The target is a DUF2769 domain-containing protein from Archaea.

Target sequence: MEKFLQIAKSMEGMSKEELAKSLEGKKSMCICGNCPSYDECTKNKEELLFCAIGKSECMITMKGCVCPSCPVTSDMGLTHSYFCTRGSEKQQRGM

Starting nanobody, numbered sequentially along the chain: QVQLQESGGGLVQAGGSLRLSCAASGSTDNIIGTGWYRQAPGKEREFVAGIASNGGAIYADSVKGRFTISRDNAKNTVYLQMNSLKPEDTAVYYCAVWDYEDDEPYFGRGATPDYWGQGTQVTVSS

Structure prediction before any mutation:
């Protein structure tokens, strides 16, 4: 089974507390804050981890995507990008 | 249509420091990030560091804490401060640029740069 699908299934089995802890760990690896598209709105709201949580609440003007360089991409087996404007990996897969 | 000129390479003893410079000219308004790759003899070219147009910096694990990338926007120049140099850092260092020509431009290690410099040799002796 593909890595992302294994992880997604594992996360479905987590309690709310387990999931929150897992997501906090992934935020520590997240480099969205270093992306050329990360703006004042996203910074002020402290938004991170769009790939798992979903698209930004901000009106982002895309100036490039850093997601292929992000440790979370390999950690979760992510295959999509531009999550901050397009939605999470799960959403982009239609799951 | 971006030209890149590296400088600052040379021979240094282990534990020493060097600062590389990359001056960009030509059509620079569309640059979204600038960075450095290096290639040691017999090895593939590898990402070292990158700095986004908004100042966000990313580093390869092997250089974190030792190298610092910075940008002087007025001079269209990016610097790589290399401290605590090791013989393993010996390589030709290439400046690279990611620009906005694609509909979905990418920045960083997972994206192919659009422009490359000629390279500058860094040699770290033991």
């Amino acid at each position: 089974m593909e890595k992302f699908l294994q992880i997604a299934k594992s996360m479905e089995g987590m309690s709310k507390e387990e999931l929150a802890k897992s997501l906090e760990g992934k935020k520590s690896m997240c480099i969205c804050g270093n992306c050329p598209s990360y703006d004042e709105c996203t910074k002020n709201k402290e938004e991170l981890l769009f790939c798992a949580i979903g698209k930004s609440e901000c009106m982002i003007t895309m100036k490039g995507c850093v997601c292929p360089s992000c440790p979370v991409t390999s950690d979760m087996g992510l295959t999509h990008s531009y999550f901050c404007t397009r939605g999470s990996e799960k959403q982009q897969r239609g799951m | 249509q971006v030209q890149l000129q590296e400088s600052g390479g040379g021979l240094v003893q282990a534990g020493g420091s060097l600062r590389l410079s990359c001056a960009a000219s030509g059509s620079t308004d569309n640059i979204i990030g600038t960075g450095w790759y290096r290639q040691a003899p017999g090895k593939e070219r590898e990402f070292v560091a990158g700095i986004a147009s908004n100042g966000g910096a990313i580093y390869a694990d092997s250089v974190k804490g030792r190298f610092t990338i910075s940008r002087d926007n007025a001079k269209n120049t990016v610097y790589l401060q290399m401290n605590s140099l090791k013989p393993e850092d010996t390589a030709v260092y290439y400046c690279a640029v990611w620009d906005y020509e694609d509909d979905e431009p990418y920045f960083g290690r997972g994206a192919t740069p659009d422009y490359w410099g000629q390279g500058t040799q860094v040699t770290v002796s033991s």

All structures and binding effects described here are predicted by computation and have not been measured in the laboratory.

The first trial combines N54R and A57T in the binder's CDR2 with Y100L and E104G in CDR3: predicted binding deteriorates versus the starting design. Neither sequence settles into a reliable position on the target, so there are no contacts to explain the loss, and no single replacement can be blamed. The starting sequence remains the working design.

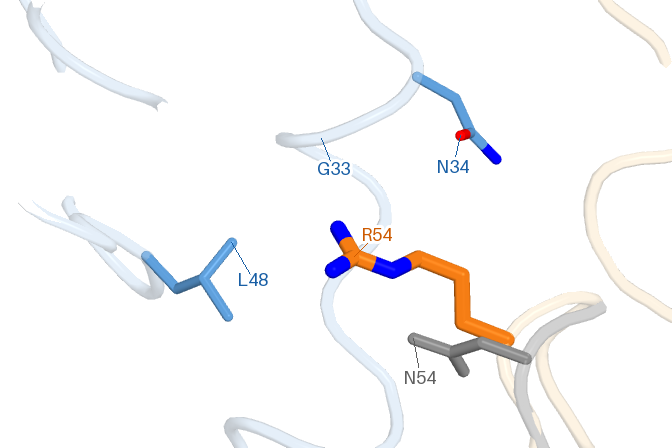
N54R is shown near target G33, N34 and L48, with the old side chain in gray, the new one in orange and the target's residues in blue. In every panel, a dashed line is a polar contact in that particular model; the text goes by what most predictions agree on, which may be fewer bonds.

With N54D in CDR2 and Y106F, F107M and G108W in CDR3, predicted binding weakens. The set adds a negative charge and redistributes bulk along CDR3, but the model again finds no dependable binding arrangement. The individual effects cannot be separated, and all four replacements are dropped.

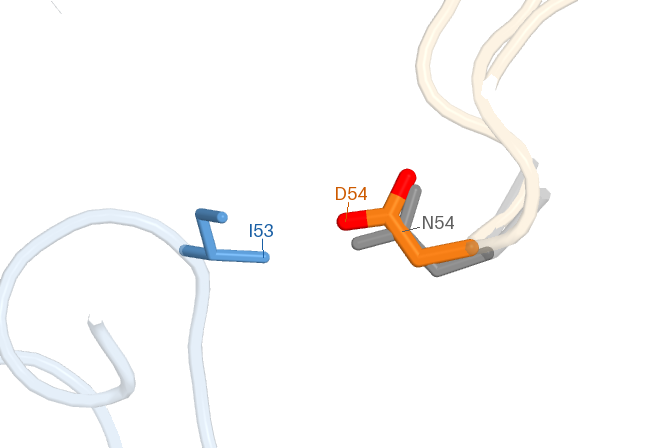
N54D is shown near target I53.

The computed binding call for R109P, in CDR3, is a large gain. The binder now takes up a defined position on the target, with P109 resting against S69 in a target helix. Proline removes a long, positively charged side chain and restricts the backbone. One small contact seems too little to account for the gain, so the proline may also hold CDR3 in a shape that fits the target. This variant becomes the working design.

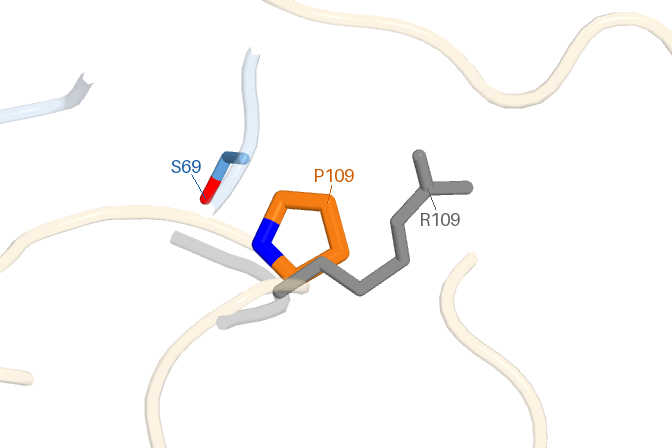
R109P is shown with target S69.

Where Y100F, P105G, G110A and A111T are made together in CDR3, the binder's predicted affinity climbs. Y100 lay against target K63 alone, whereas F100, lacking the hydroxyl, lies along the target loop at M62, K63 and G64. G105 keeps both backbone hydrogen bonds that proline made, one to the backbone of target C65 and one to target Y82. A110 retains the backbone hydrogen bond to target S69 and adds packing against P68 and S69. T111 rests on target P68, where alanine only grazed S69.

Elsewhere, binder I32 gains contact with target P36, binder E104 stops packing against target Y82, and the backbone of binder F107 loses a hydrogen bond to target S69. Broader nonpolar contact plausibly outweighs these losses, although the credit belongs to the set as a whole. All four replacements enter the working design.

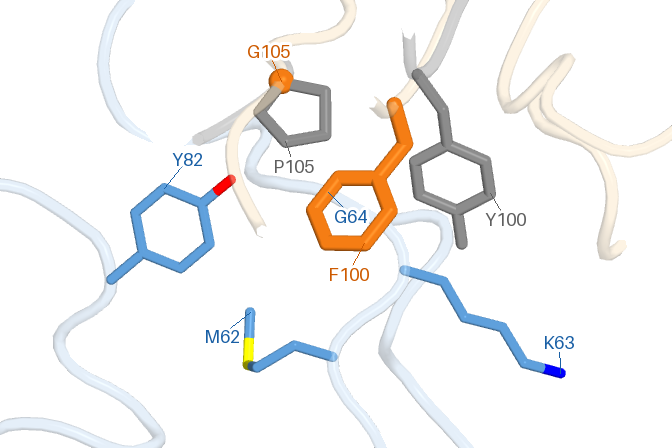
P105G and Y100F are shown with target M62, K63, G64 and Y82.

Applied to the working design, G108I in CDR3 is predicted to be strongly detrimental to binding. G108 only brushes target S69, yet with isoleucine the binder no longer docks convincingly. The position lies directly between F107 and P109, which both contact the target. A branched side chain may not fit there, or the loop may need backbone angles that only glycine adopts easily. G108 is retained.

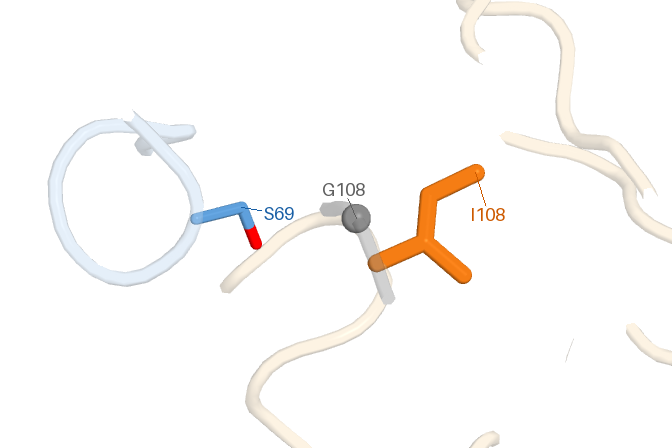
G108I is shown with target S69.

The next trial makes I58D in CDR2: predicted binding deteriorates sharply versus the working design. I58 has only glancing contact with target I31, N34 and V66, and the aspartate variant has no reliable placement. Such light contacts do not explain a loss of this size. A charge may be costly beside this partly hydrophobic patch, or the isoleucine may support CDR2 itself. The replacement is dropped.

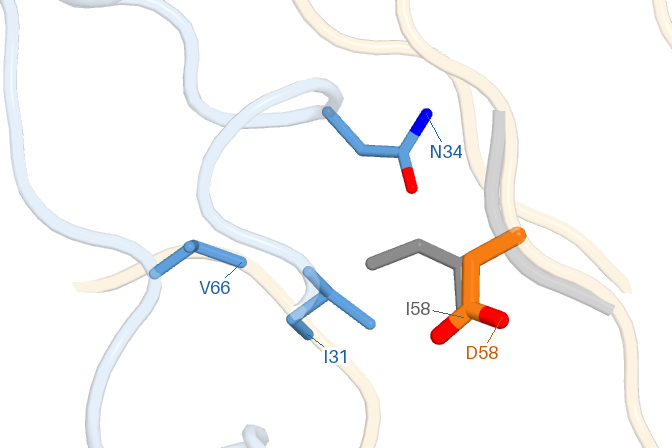
I58D is shown with target I31, N34 and V66.

With I32P in CDR1, A52S in CDR2, and G105D and F107G in CDR3, predicted binding weakens greatly. In the working design, binder I32, A52 and F107 all lie against target P36. G105 and F107 both form hydrogen bonds with the backbone of target C65, and G105 also bonds to target Y82. The variant has no well-defined binding arrangement. It plausibly disturbs both the nonpolar cover over P36 and the backbone pairing, but the responsibility cannot be apportioned. None of the four is kept.

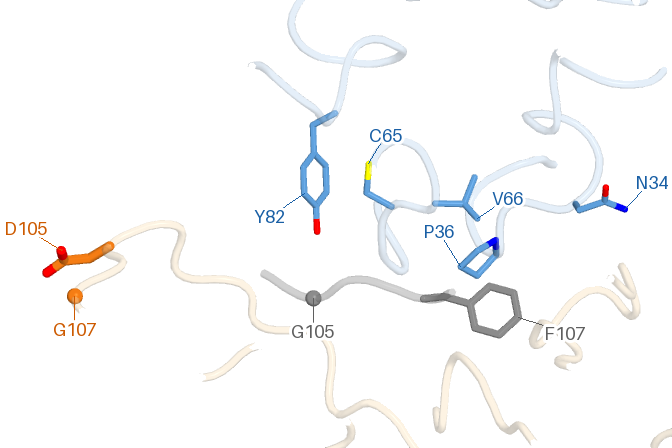
F107G and G105D are shown with target N34, P36, C65, V66 and Y82.

The computed binding call for F107R alone is a large loss. The phenylalanine ring covers target P36 while its backbone pairs with target C65, and with arginine the model no longer places the binder with confidence. Arginine can in principle make the same backbone bond, so the likely cause is the exchange of a nonpolar ring for a flexible, charged side chain. F107 stays.

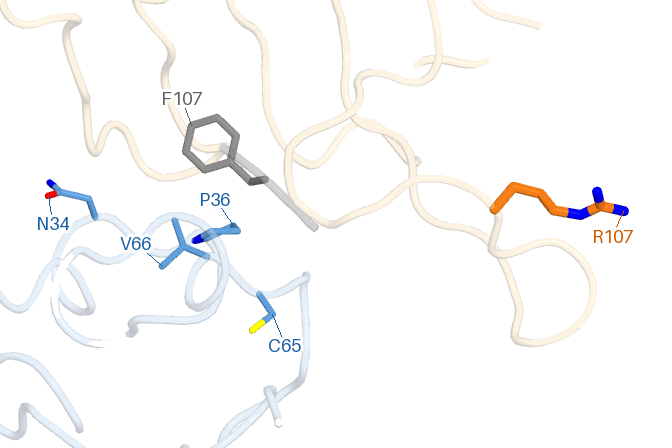
F107R is shown with target N34, P36, C65 and V66.

Where D103Y is made in CDR3, predicted affinity slips. D103 only skims target Y82, and the tyrosine skims Y82 and R86 without packing firmly on either. The contacts offer no clear explanation, though losing a negative charge in the vicinity of target R86 may contribute. The working design keeps D103.

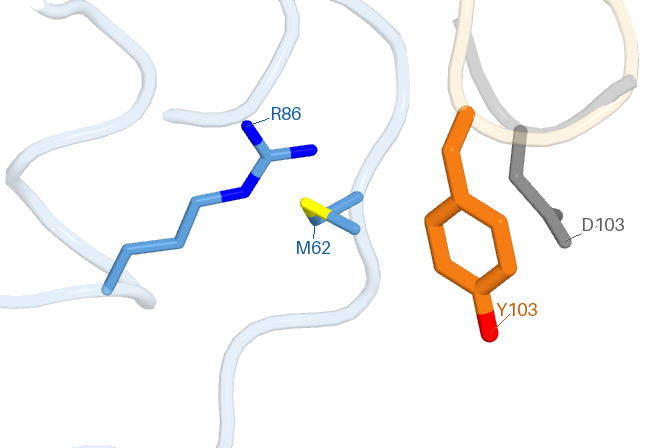
D103Y is shown with target M62 and R86.

Applied at the neighboring position, E104D is predicted to be about neutral for binding. E104 lightly touches target Y82 and R86, while the shorter aspartate reaches only Y82. The charge is conserved and the lost contact is marginal, which suggests that side-chain length matters little here. E104 is retained.

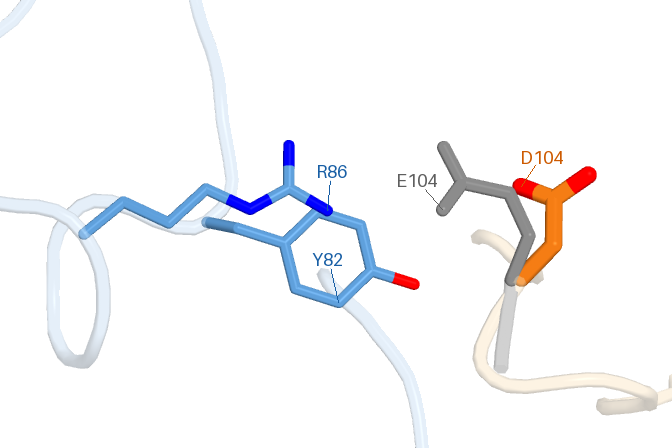
E104D is shown with target Y82 and R86.

A further CDR3 trial makes F107K: predicted binding deteriorates sharply versus the working design. The ring's contact with target P36 and the backbone bond to target C65 give way to an uncertain placement of the whole binder. Lysine thus behaves like arginine, supporting the inference that this site suits a nonpolar ring better than a long cationic chain. The replacement is discarded.

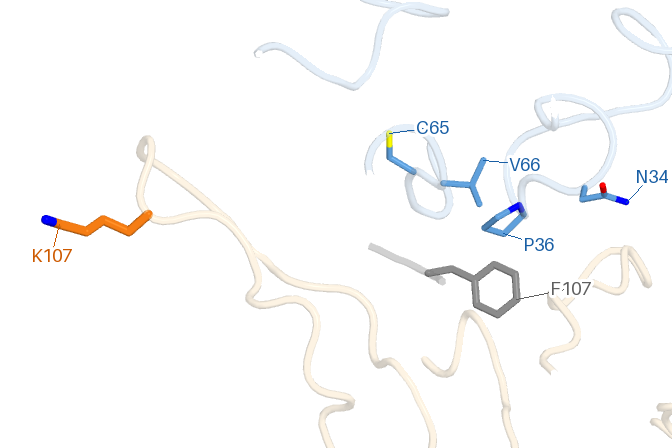
F107K is shown with target N34, P36, C65 and V66.

With N54W in CDR2, predicted binding weakens greatly. N54 forms hydrogen bonds to the backbone of target C35, P36 and Y38 and also lies against P36. The tryptophan variant has no dependable position on the target. A compact amide can both donate and accept hydrogen bonds close to a backbone, whereas the bulky indole probably neither fits nor reproduces them. N54 stays.

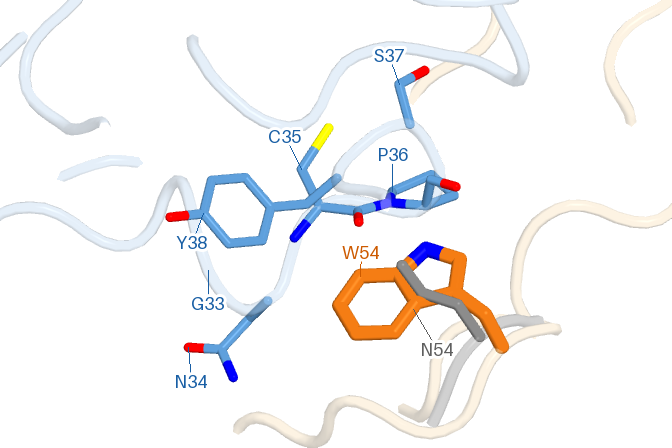
N54W is shown with target G33, N34, C35, P36, S37 and Y38.

The computed binding call for G56F, also in CDR2, is a gain. Glycine makes only faint contact with target N34, whereas phenylalanine settles against I31 and N34 in a target helix. The ring probably helps by covering surface that glycine left exposed. Nearby contacts shift as well. Binder I32 moves from target P36 to G64, and binder N54 gains a hydrogen bond to the backbone of target N34 while losing those to P36 and Y38. F56 enters the working design.

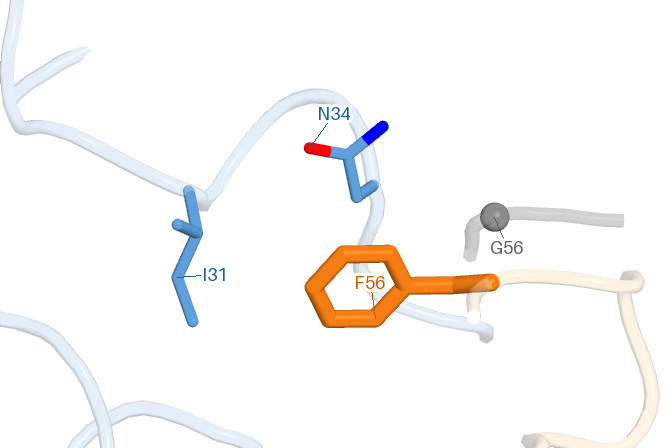
G56F is shown with target I31 and N34.

Where I58L is made in CDR2, predicted affinity is essentially preserved. In the present working design, neither isoleucine nor leucine maintains contact with the target. Together with the earlier aspartate result, this suggests that hydrophobic character matters more at this position than exact shape. I58 is retained.

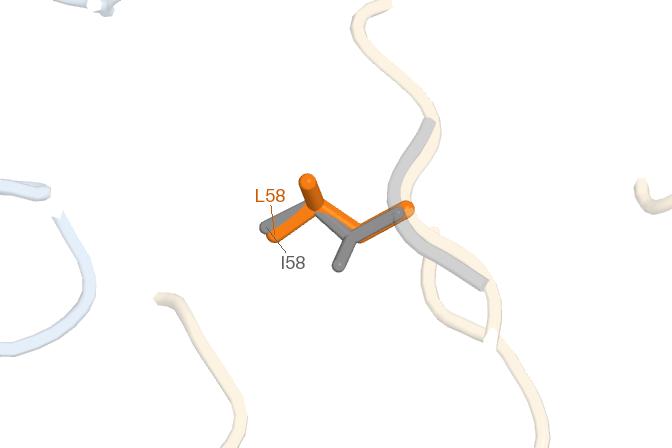
I58L is shown, with no target residue close enough to be drawn.

Applied to CDR3, D99N is predicted to be roughly neutral for binding. Neither side chain has a persistent contact with the target, so removing the charge while keeping the size appears to change little. The working design keeps D99.

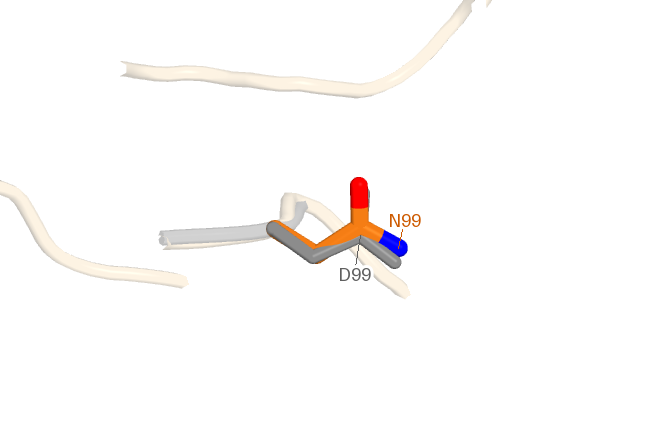
D99N is shown, with no target residue near enough to appear.

Another CDR3 trial makes Y106D: predicted binding deteriorates sharply versus the working design. Y106 packs against target C65, P68, S81 and Y82 and forms a hydrogen bond with S81. Aspartate keeps only the contact with P68, and new packing of binder F100 on target Y82 does not compensate. The short, charged side chain probably leaves empty much of the space that the ring filled. Y106 is retained.

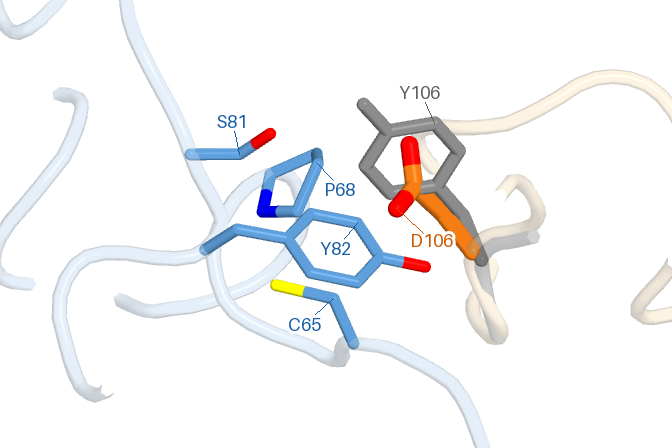
Y106D is shown with target C65, P68, S81 and Y82.

The best design overall carries G56F, Y100F, P105G, R109P, G110A and A111T. It is predicted to bind far better than the starting design, and its modelled interface is moderately confident.

Final sequence: QVQLQESGGGLVQAGGSLRLSCAASGSTDNIIGTGWYRQAPGKEREFVAGIASNGFAIYADSVKGRFTISRDNAKNTVYLQMNSLKPEDTAVYYCAVWDFEDDEGYFGPATTPDYWGQGTQVTVSS

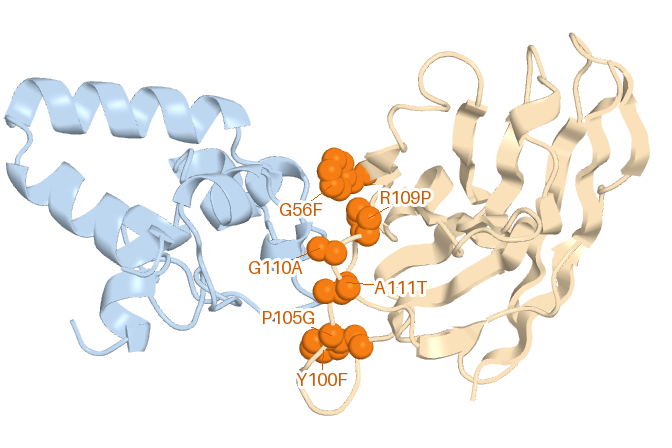
The whole final complex is shown with the target in pale blue, the binder in pale orange and the side chains that differ from the start as orange spheres.

For this target, the predictions favor a CDR3 that pairs its backbone with target C65 through binder positions 105 and 107 and surrounds that pairing with aromatic rings. In the final model, Y106 lies among target C65, P68, S81 and Y82, F107 rests on target V66, and F100 covers target M62 to G64. Glycine is preferred at binder position 108 and proline at 109, followed by the small A110 and T111 against the target helix at P68 and S69. Binder E104 forms a salt bridge with target R86 in the final model, although aspartate did about as well when tried. The evidence for F100, G105, A110 and T111 applies only to the group.

In CDR2, the predictions favor a compact hydrogen-bonding asparagine at 54 against the backbone of target N34 and C35, an aromatic ring at 56 over target I31 and N34, and an aliphatic residue at 58. Binder A52 adds contact with target P36, and I32 in CDR1 with target G64. The replacements to avoid in the binder are those that put a negative charge at 58 or 106, a positive charge at 107, or bulk at 54, 108 and, less severely, 103, as well as a return to arginine at 109.